Student: How does a nanobody grip a site where opposite charges sit close together, with exposed backbone and hydrophobic side chains nearby? The target is a DUF6960 family protein from Saezia sanguinis.

Target sequence: MSEFSKNAFGTCVWNPAQGLELVHSESQATFPQFSVRIFRWIHADAEWLTLQYGDDVYKVKPQIFKAVPAPKFVLGEKVFVQRKKQAGNIVFMGWHFKHKHLVFLIAFDEKNHLVYILRVN

Starting nanobody: QVQLVESGGGLVQPGGSLRLSCAASGSISSVSAYGWYRQAPGEQRESVASMNIDGITSYADSVKGRFTISRDNAKNTVALQMNSLKPEDTAVYYCHALRQTFIGNYRYWGQGTQVTVSS

Structure prediction before any mutation:
């Protein structure tokens, strides 16, 4: 369990047509649209949730945050993939909305040319 | 690869103005947003302003109403107009390009240009 295990995780599916005000003005130009990424909730004040995805931080209204089960791995984590007999790094963490489970991509090189898809039911 | 070159930094008195410019070149068709970050000595680099390909802008609260980001697509330049400058705006300003993919975000940085606001 990583040192981030107690923080909530969730999705924020958003686009500007739903309302620019749902994303903090500091984040509006850079917040990913229609994203299936799983964000980590790292801080909150009266109005805003502060979210993290890798090295990126965003502020959003709580209304667009939908909790998902806590992931077993975190972005950037080095993992050994038994089927490939190879270590790689978690480079993507997302939610499969139809099947309601986590999806990870694991890259075995720095340029993410060779990735492995891990679905967690 | 994306190359970014900043210009327009300098020394200005409080209340003054500066216009920073950034020329982008290379594989720029995949860039999702351009922006400006700044870093004062001993501080973390912070986002100042961003503009995505749809023209949506973002500003840090500390610069709203004073700074304006703009883009010239024909010249592949992005500019930051900085008005009503304060000593706390003193920093190295970096042009920044963001390429958003399904997997994650990739960032490109210029070399930086110094802005000093002092009497």
């Amino acid at each position: 369990m990583s040192e981030f295990s107690k923080n909530a995780f969730g999705t924020c599916v958003w686009n500007p047509a739903q309302g620019l005000e749902l994303v903090h003005s500091e984040s509006q130009a850079t917040f990913p649209q229609f994203s299936v990424r799983i964000f980590r909730w790292i801080h909150a004040d009266a109005e805003w949730l502060t979210l993290q995805y890798g090295d990126d931080v965003y502020k959003v209204k709580p209304q667009i945050f939908k909790a998902v089960p806590a992931p077993k791995f975190v972005l950037g984590e080095k993992v050994f993939v038994q089927r490939k007999k190879q270590a790689g790094n978690i480079v993507f963490m997302g939610w499969h909305f139809k099947h309601k489970h986590l999806v990870f991509l694991i890259a075995f090189d720095e340029k993410n040319h060779l990735v492995y898809i891990l679905r967690v039911n | 690869q994306v190359q970014l070159v900043e210009s327009g930094g300098g020394l200005v008195q409080p209340g003054g103005s500066l216009r920073l410019s950034c020329a982008a070149s290379g594989s720029i068709s995949s860039v999702s947003a351009y922006g400006w970050y700044r870093q004062a000595p001993g501080e973390q680099r912070e986002s100042v302003a961003s503009m995505n390909i749809d023209g949506i802008t973002s500003y840090a609260d500390s610069v709203k109403g004073r700074f304006t980001i703009s883009r010239d697509n024909a010249k592949n330049t992005v500019a930051l107009q900085m008005n009503s400058l304060k000593p706390e705006d003193t920093a190295v300003y970096y042009c920044h390009a963001l390429r958003q993919t399904f997997i994650g975000n990739y960032r490109y940085w210029g070399q930086g240009t110094q802005v000093t606001v002092s009497s």

Tutor: It has to cover nonpolar surface while supplying partners for the polar groups it takes out of water. All structures and binding effects here are computed rather than measured. Numbering runs sequentially along each chain, without an antibody scheme.

Student: The binder's Tyr59, in CDR2, only grazes target Ser25 and Glu26. Gain, loss or no change from Tyr59Arg?

Tutor: No change is predicted, so the start remains the running best. Arginine stays just as peripheral and forms no salt bridge with Glu26. Binder Lys64 loses its hydrogen bond to Ser25, apparently at little cost.

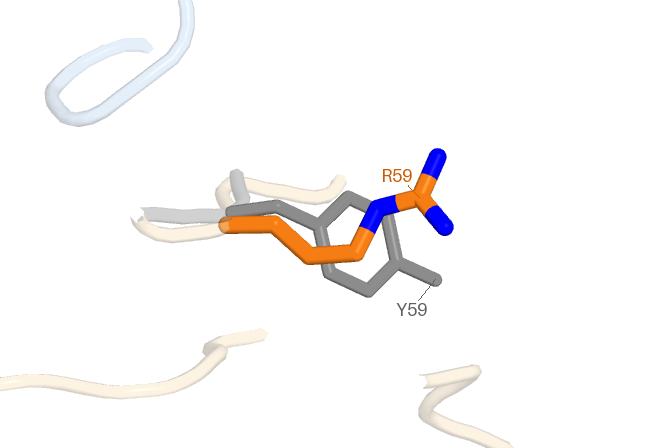
Tyr59Arg, with the old side chain gray and the new one orange; target residues, blue in close-ups, are too distant to appear here. Only one of the repeated predictions is pictured each time, with dashes for its possible hydrogen bonds; the discussion ignores those that don't recur across predictions.

Student: Gly104 in CDR3 brushes target Arg37. Give me a call on Gly104Leu: keep, cut, or indifferent?

Tutor: Indifferent; predicted binding is about flat. Leucine reaches target Val91 and Asn112, and binder Gln100 meets target Pro32, but binder Phe102 comes away from target Phe92. The gains and the loss may offset each other.

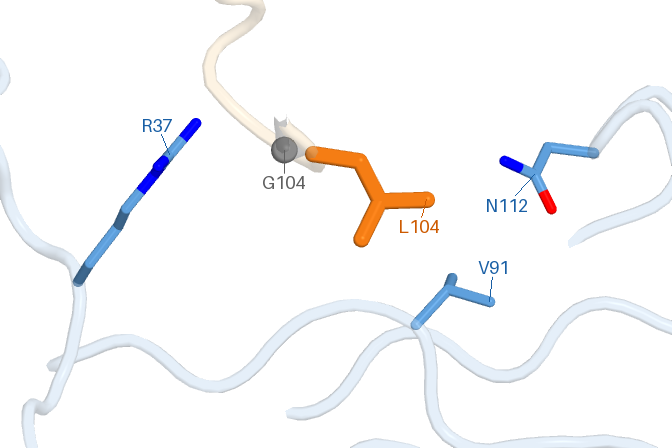
Gly104Leu beside target Arg37, Val91 and Asn112.

Student: Asn105 in CDR3 hydrogen-bonds to target Arg37, Asp56 and Tyr58. If we make Asn105Asp, do we lose affinity?

Tutor: No, predicted affinity is kept, though the edit is not adopted. Aspartate trades those bonds for a salt bridge to Arg37 while sitting near the negative Asp56. Repulsion and the lost bonds plausibly cancel the new attraction.

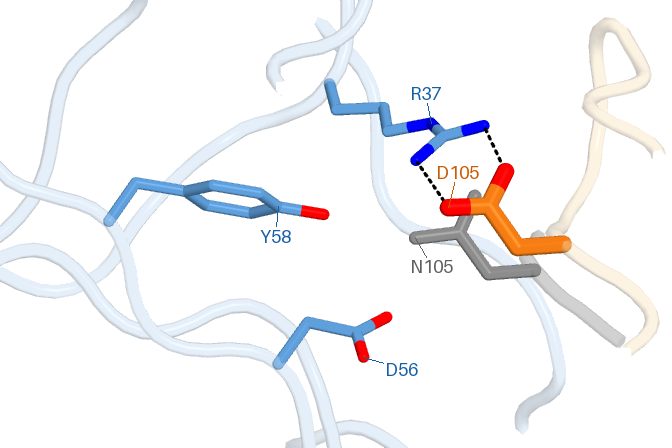
Asn105Asp with target Arg37, Asp56 and Tyr58.

Student: Thr57 in CDR2 skims target Ser25, Gln28 and Ala29, while Phe102 in CDR3 rests against target Val36 and Phe92. Does binding get worse or better with Thr57Val + Phe102Gln?

Tutor: Most likely neither, by the prediction. Valine stays as marginal as threonine, and glutamine gives up the ring's packing, only grazing target Arg37 and Phe92. The ring looks dispensable, unless the valine masks its loss.

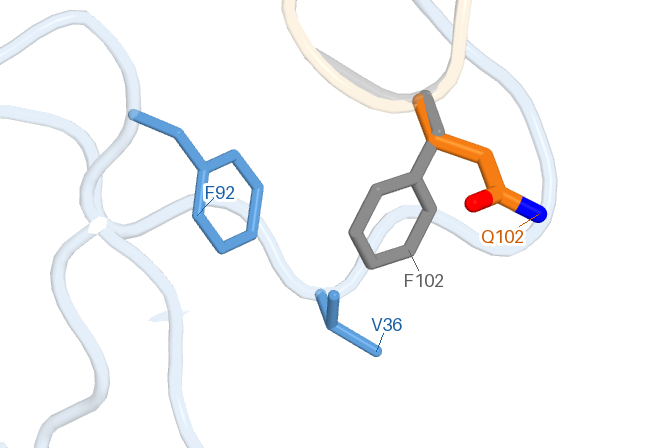
Phe102Gln near target Val36 and Phe92.

Student: Leu98 in CDR3 lies against target Thr30. Gain, loss or no change from Leu98Tyr?

Tutor: A predicted loss. Tyrosine keeps the Thr30 contact, touches target Asp56 and hydrogen-bonds to target Tyr58, while binder Gln100 picks up target Pro32. These added contacts don't explain the decline, though crowding water away from Asp56 might carry a cost.

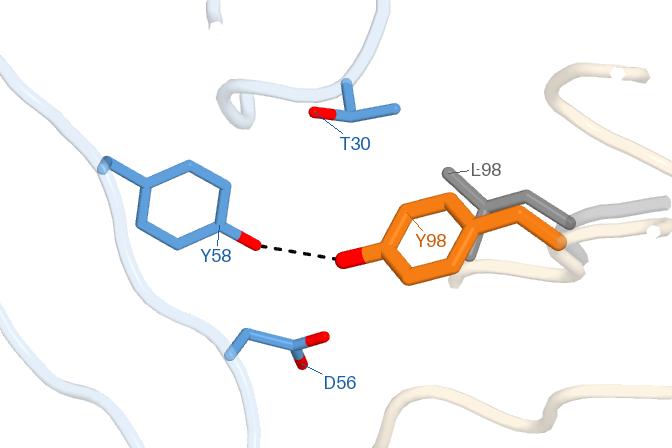
Leu98Tyr with target Thr30, Asp56 and Tyr58.

Student: Ala33 in CDR1 makes faint contact with target Ala29. What is your call on Ala33Arg: keep, cut, or indifferent?

Tutor: Cut; predicted binding worsens sharply. The complex can no longer be modelled with confidence, so there are no new contacts to interpret. A long, charged side chain probably cannot fit where the methyl group sits.

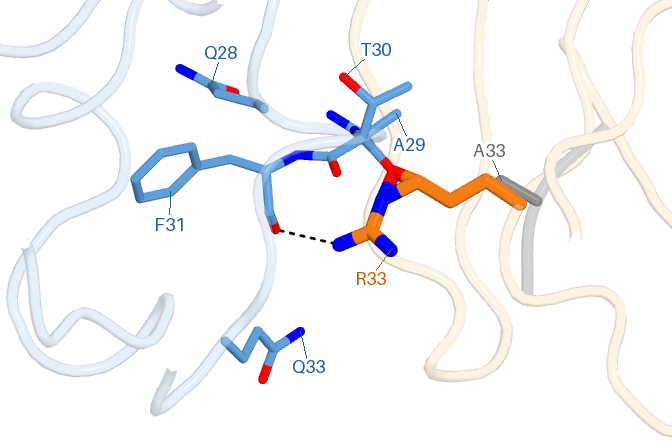
Ala33Arg beside target Gln28, Ala29, Thr30, Phe31 and Gln33.

Student: Asp54 in CDR2 just reaches target Gln33. If we make Asp54Gly, do we lose affinity?

Tutor: No, computed affinity holds. Glycine has no lasting contact with the target, which suggests that the aspartate's light touch contributes little.

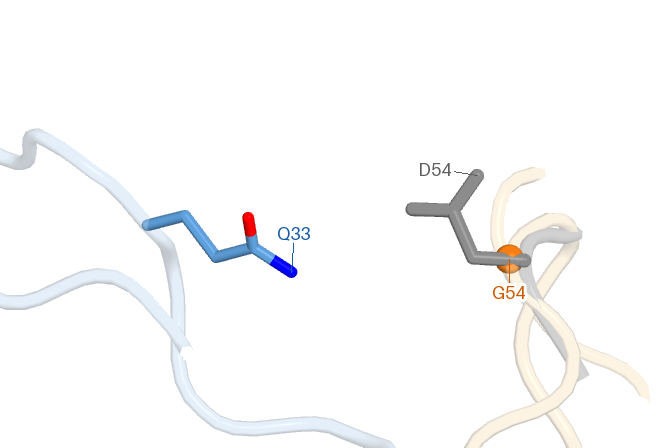
Asp54Gly near target Gln33.

Student: Arg107 in CDR3 forms a salt bridge with target Asp56. Is binding worse or better with Arg107Ile?

Tutor: Far worse, the prediction says. No reliable binding arrangement emerges. Isoleucine can neither balance a carboxylate's charge nor offer it side-chain hydrogen bonds, so the bridge may be an anchor.

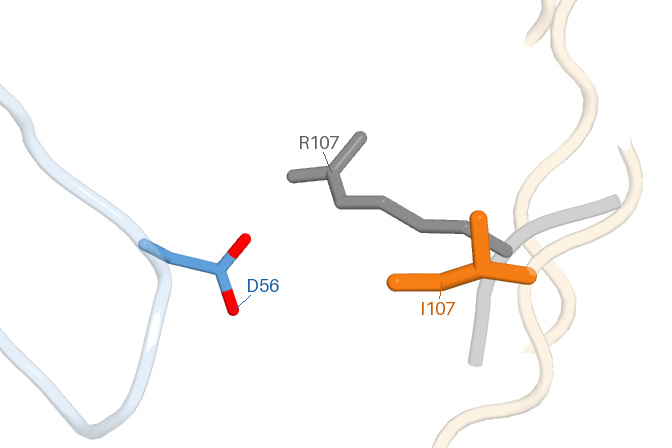
Arg107Ile laid onto the earlier design's pose, with target Asp56.

Student: Back to binder Phe102, against target Val36 and Phe92. Gain, loss or no change from Phe102Met?

Tutor: No change in modelled binding. Methionine makes only glancing contact with target Arg37, Phe92 and Leu105. Together with the glutamine variant, this suggests that close side-chain packing here is optional.

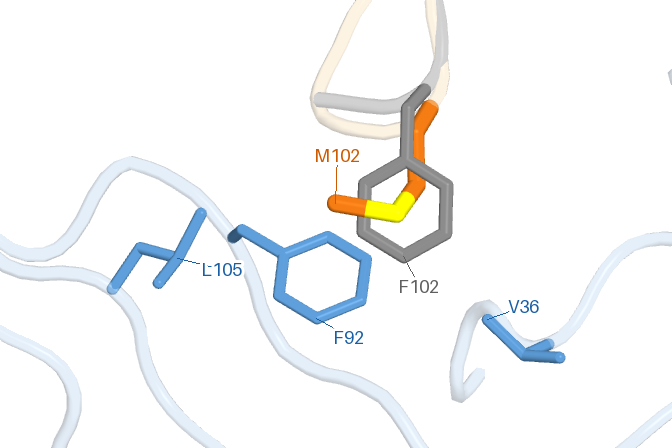
Phe102Met with target Val36, Phe92 and Leu105.

Student: In CDR2, Asp54 grazes target Gln33, and Ile56 nestles against target Pro16, Leu20 and Gln28. Keep, cut, or indifferent on Asp54Lys + Ile56Val?

Tutor: Cut; binding is predicted to worsen. Lysine finds no stable partner, and the shorter valine retains only Gln28, although binder Asn52 gains a hydrogen bond to the backbone of target Ala29. Lost hydrophobic contact is a plausible cause, but the lysine could also be responsible.

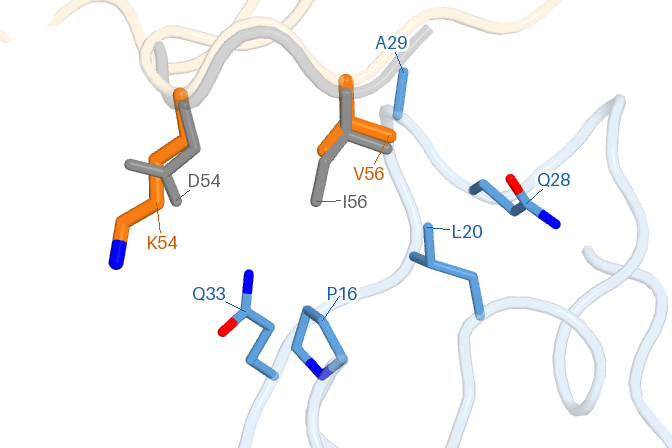
Asp54Lys + Ile56Val with target Pro16, Leu20, Gln28, Ala29 and Gln33.

Student: In CDR3, Gln100 hydrogen-bonds to the backbone of target Thr30, and Gly104 brushes target Arg37. If we make Gln100Arg + Gly104Leu, do we lose affinity?

Tutor: No, we gain predicted affinity, and both edits enter the running best. Arginine keeps the Thr30 bond, lies against target Pro32 and hydrogen-bonds to target Tyr58, despite the positive Arg37 nearby. Leucine covers target Val91 and Asn112. The backbones of binder Phe102 and Ile103 gain bonds to Arg37, while binder Leu98, Phe102 and Asn105 shed some packing.

Since Gly104Leu alone is neutral, the arginine seems necessary for the gain, perhaps by helping reseat the loop. Whether it needs the leucine is untested.

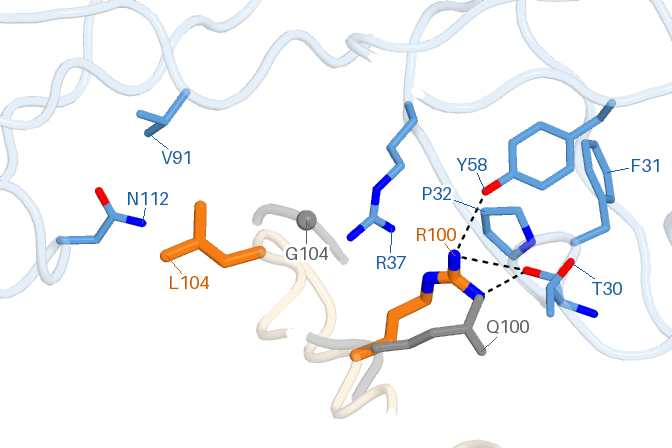
Gln100Arg + Gly104Leu with target Thr30, Pro32, Arg37, Tyr58, Val91 and Asn112.

Student: On that new background, binder Asp54 still only skims target Gln33. Gain, loss or no change from Asp54His?

Tutor: A computed loss. Histidine makes no persistent target contact, but neither does the tolerated glycine, so contacts don't explain it. The loop may dislike bulkier or more positive residues here, which would also fit the lysine-containing variant.

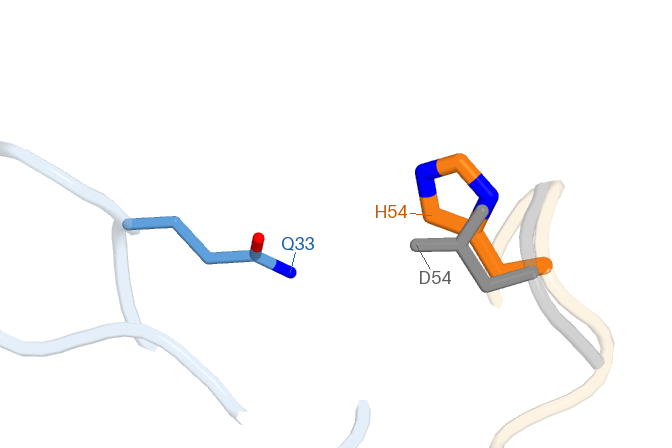
Asp54His near target Gln33.

Student: Binder Arg107 still pairs with target Asp56. Give me a call on Arg107Gln: keep, cut, or indifferent?

Tutor: Cut; expected binding falls steeply. As with isoleucine, the binder cannot be placed with confidence. Glutamine can donate hydrogen bonds, so polarity alone seems insufficient; arginine's charge and reach probably matter.

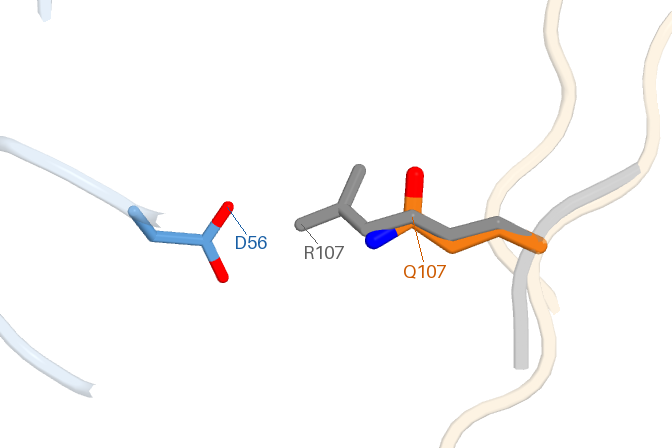
Arg107Gln laid onto the earlier design's pose, beside target Asp56.

Student: Binder Arg100 contacts target Thr30, Pro32 and Tyr58, and binder Leu104 covers target Val91 and Asn112. If we make Arg100His + Leu104Ser, do we lose affinity?

Tutor: Yes, predicted affinity falls a long way. Histidine retains Thr30 and Pro32 but misses Tyr58, and serine merely brushes target Arg37. The backbone bonds from binder Phe102 and Ile103 to Arg37 disappear, and added packing by binder Leu98 and Phe102 apparently cannot compensate. The loop probably sits less well, though the blame cannot be divided between the edits.

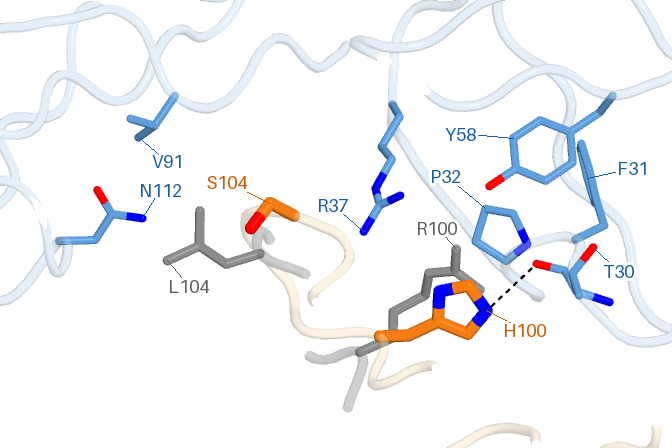
Arg100His + Leu104Ser with target Thr30, Pro32, Arg37, Tyr58, Val91 and Asn112.

Student: In the running best, binder Asn105 only grazes target Arg37 and Asp56. If we make Asn105Asp here, does affinity drop?

Tutor: No, it is predicted to rise, and the edit joins the running best. Aspartate again bridges to Arg37 near the like-charged Asp56. Binder Asn52 loses its packing with target Ala29, and binder Phe102 its backbone bond to Arg37.

The difference probably lies in what is surrendered. In the starting design, this asparagine has a hydrogen-bond network to lose. Here it does little, so the same salt bridge comes more cheaply.

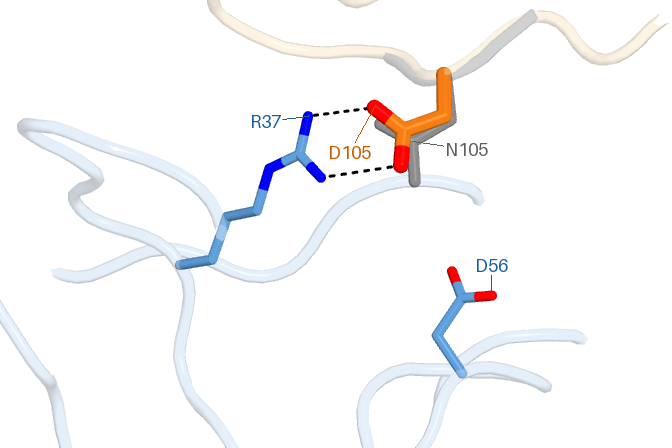
Asn105Asp with target Arg37 and Asp56.

Student: Ser50 in CDR2 lightly touches target Ala29 and Thr30, and Tyr106 in CDR3 skims target Lys111 and Asn112. Does binding get worse or better with Ser50Thr + Tyr106His?

Tutor: Most likely neither, as modelled, so both are left behind. Threonine settles against Ala29 and Thr30, and binder Asn52 gains packing and a hydrogen bond with Ala29. Histidine has no regular partner, however, and binder Arg100 loses its bond to target Tyr58. The changes may balance.

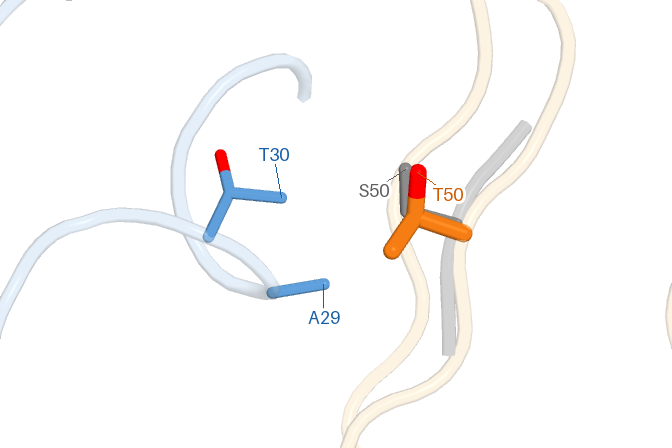
Ser50Thr beside target Ala29 and Thr30.

Student: Ile103 in CDR3 rests on target Phe92 and bonds through its backbone to target Arg37. Gain, loss or no change from Ile103Tyr?

Tutor: A predicted gain, making this the running best. Tyrosine loses that backbone bond but lies against both Phe92 and Leu105 of the target. Its broad ring probably covers this hydrophobic patch better than isoleucine does.

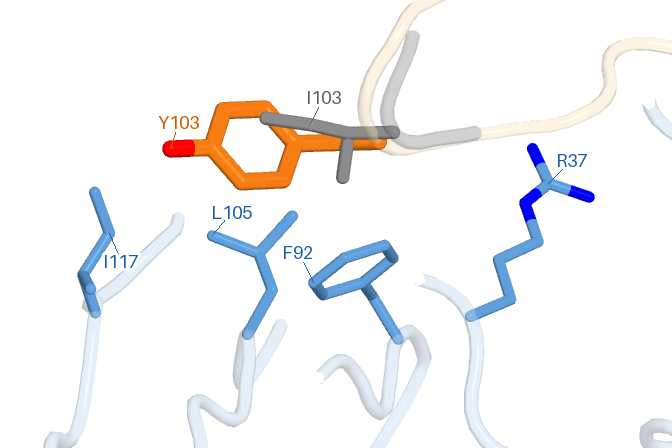
Ile103Tyr with target Arg37, Phe92, Leu105 and Ile117.

Student: Which design comes out best overall?

Tutor: The one carrying Gln100Arg + Ile103Tyr + Gly104Leu + Asn105Asp, all in CDR3. Its predicted binding is far better than the start's, and its interface is modelled with confidence.

Final sequence: QVQLVESGGGLVQPGGSLRLSCAASGSISSVSAYGWYRQAPGEQRESVASMNIDGITSYADSVKGRFTISRDNAKNTVALQMNSLKPEDTAVYYCHALRRTFYLDYRYWGQGTQVTVSS

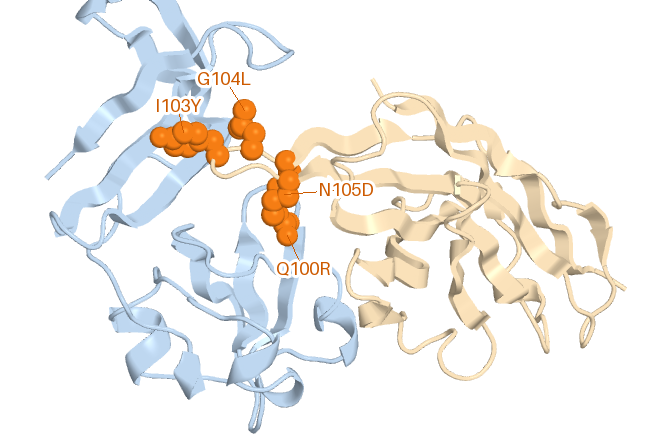
The whole final complex, with the target pale blue, the binder pale orange and side chains that differ from the start as orange spheres.

Student: So what does this target want from a binder?

Tutor: The predictions favor a CDR3 that answers both charges, with Arg107 facing target Asp56 and, once Arg100 and Leu104 are present, Asp105 facing target Arg37. They favor a long hydrogen-bond donor at binder position 100, reaching the backbone of target Thr30. For the hydrophobic surface, they favor an aromatic ring at 103 over target Phe92 and Leu105, with leucine at 104 against target Val91.

The supporting contacts persist from the start. Binder Ile56 covers target Pro16 and Leu20, binder Ser58 hydrogen-bonds to the target backbone between Ser25 and Ala29, and the backbone of binder Thr101 holds target Arg37. Binder positions 59 and 102 appear more forgiving.

Above all, the predictions argue against removing the binder's charge at 107, putting arginine at 33, or pairing histidine at 100 with serine at 104. They also disfavor tyrosine at 98, histidine at 54, and lysine at 54 combined with valine at 56.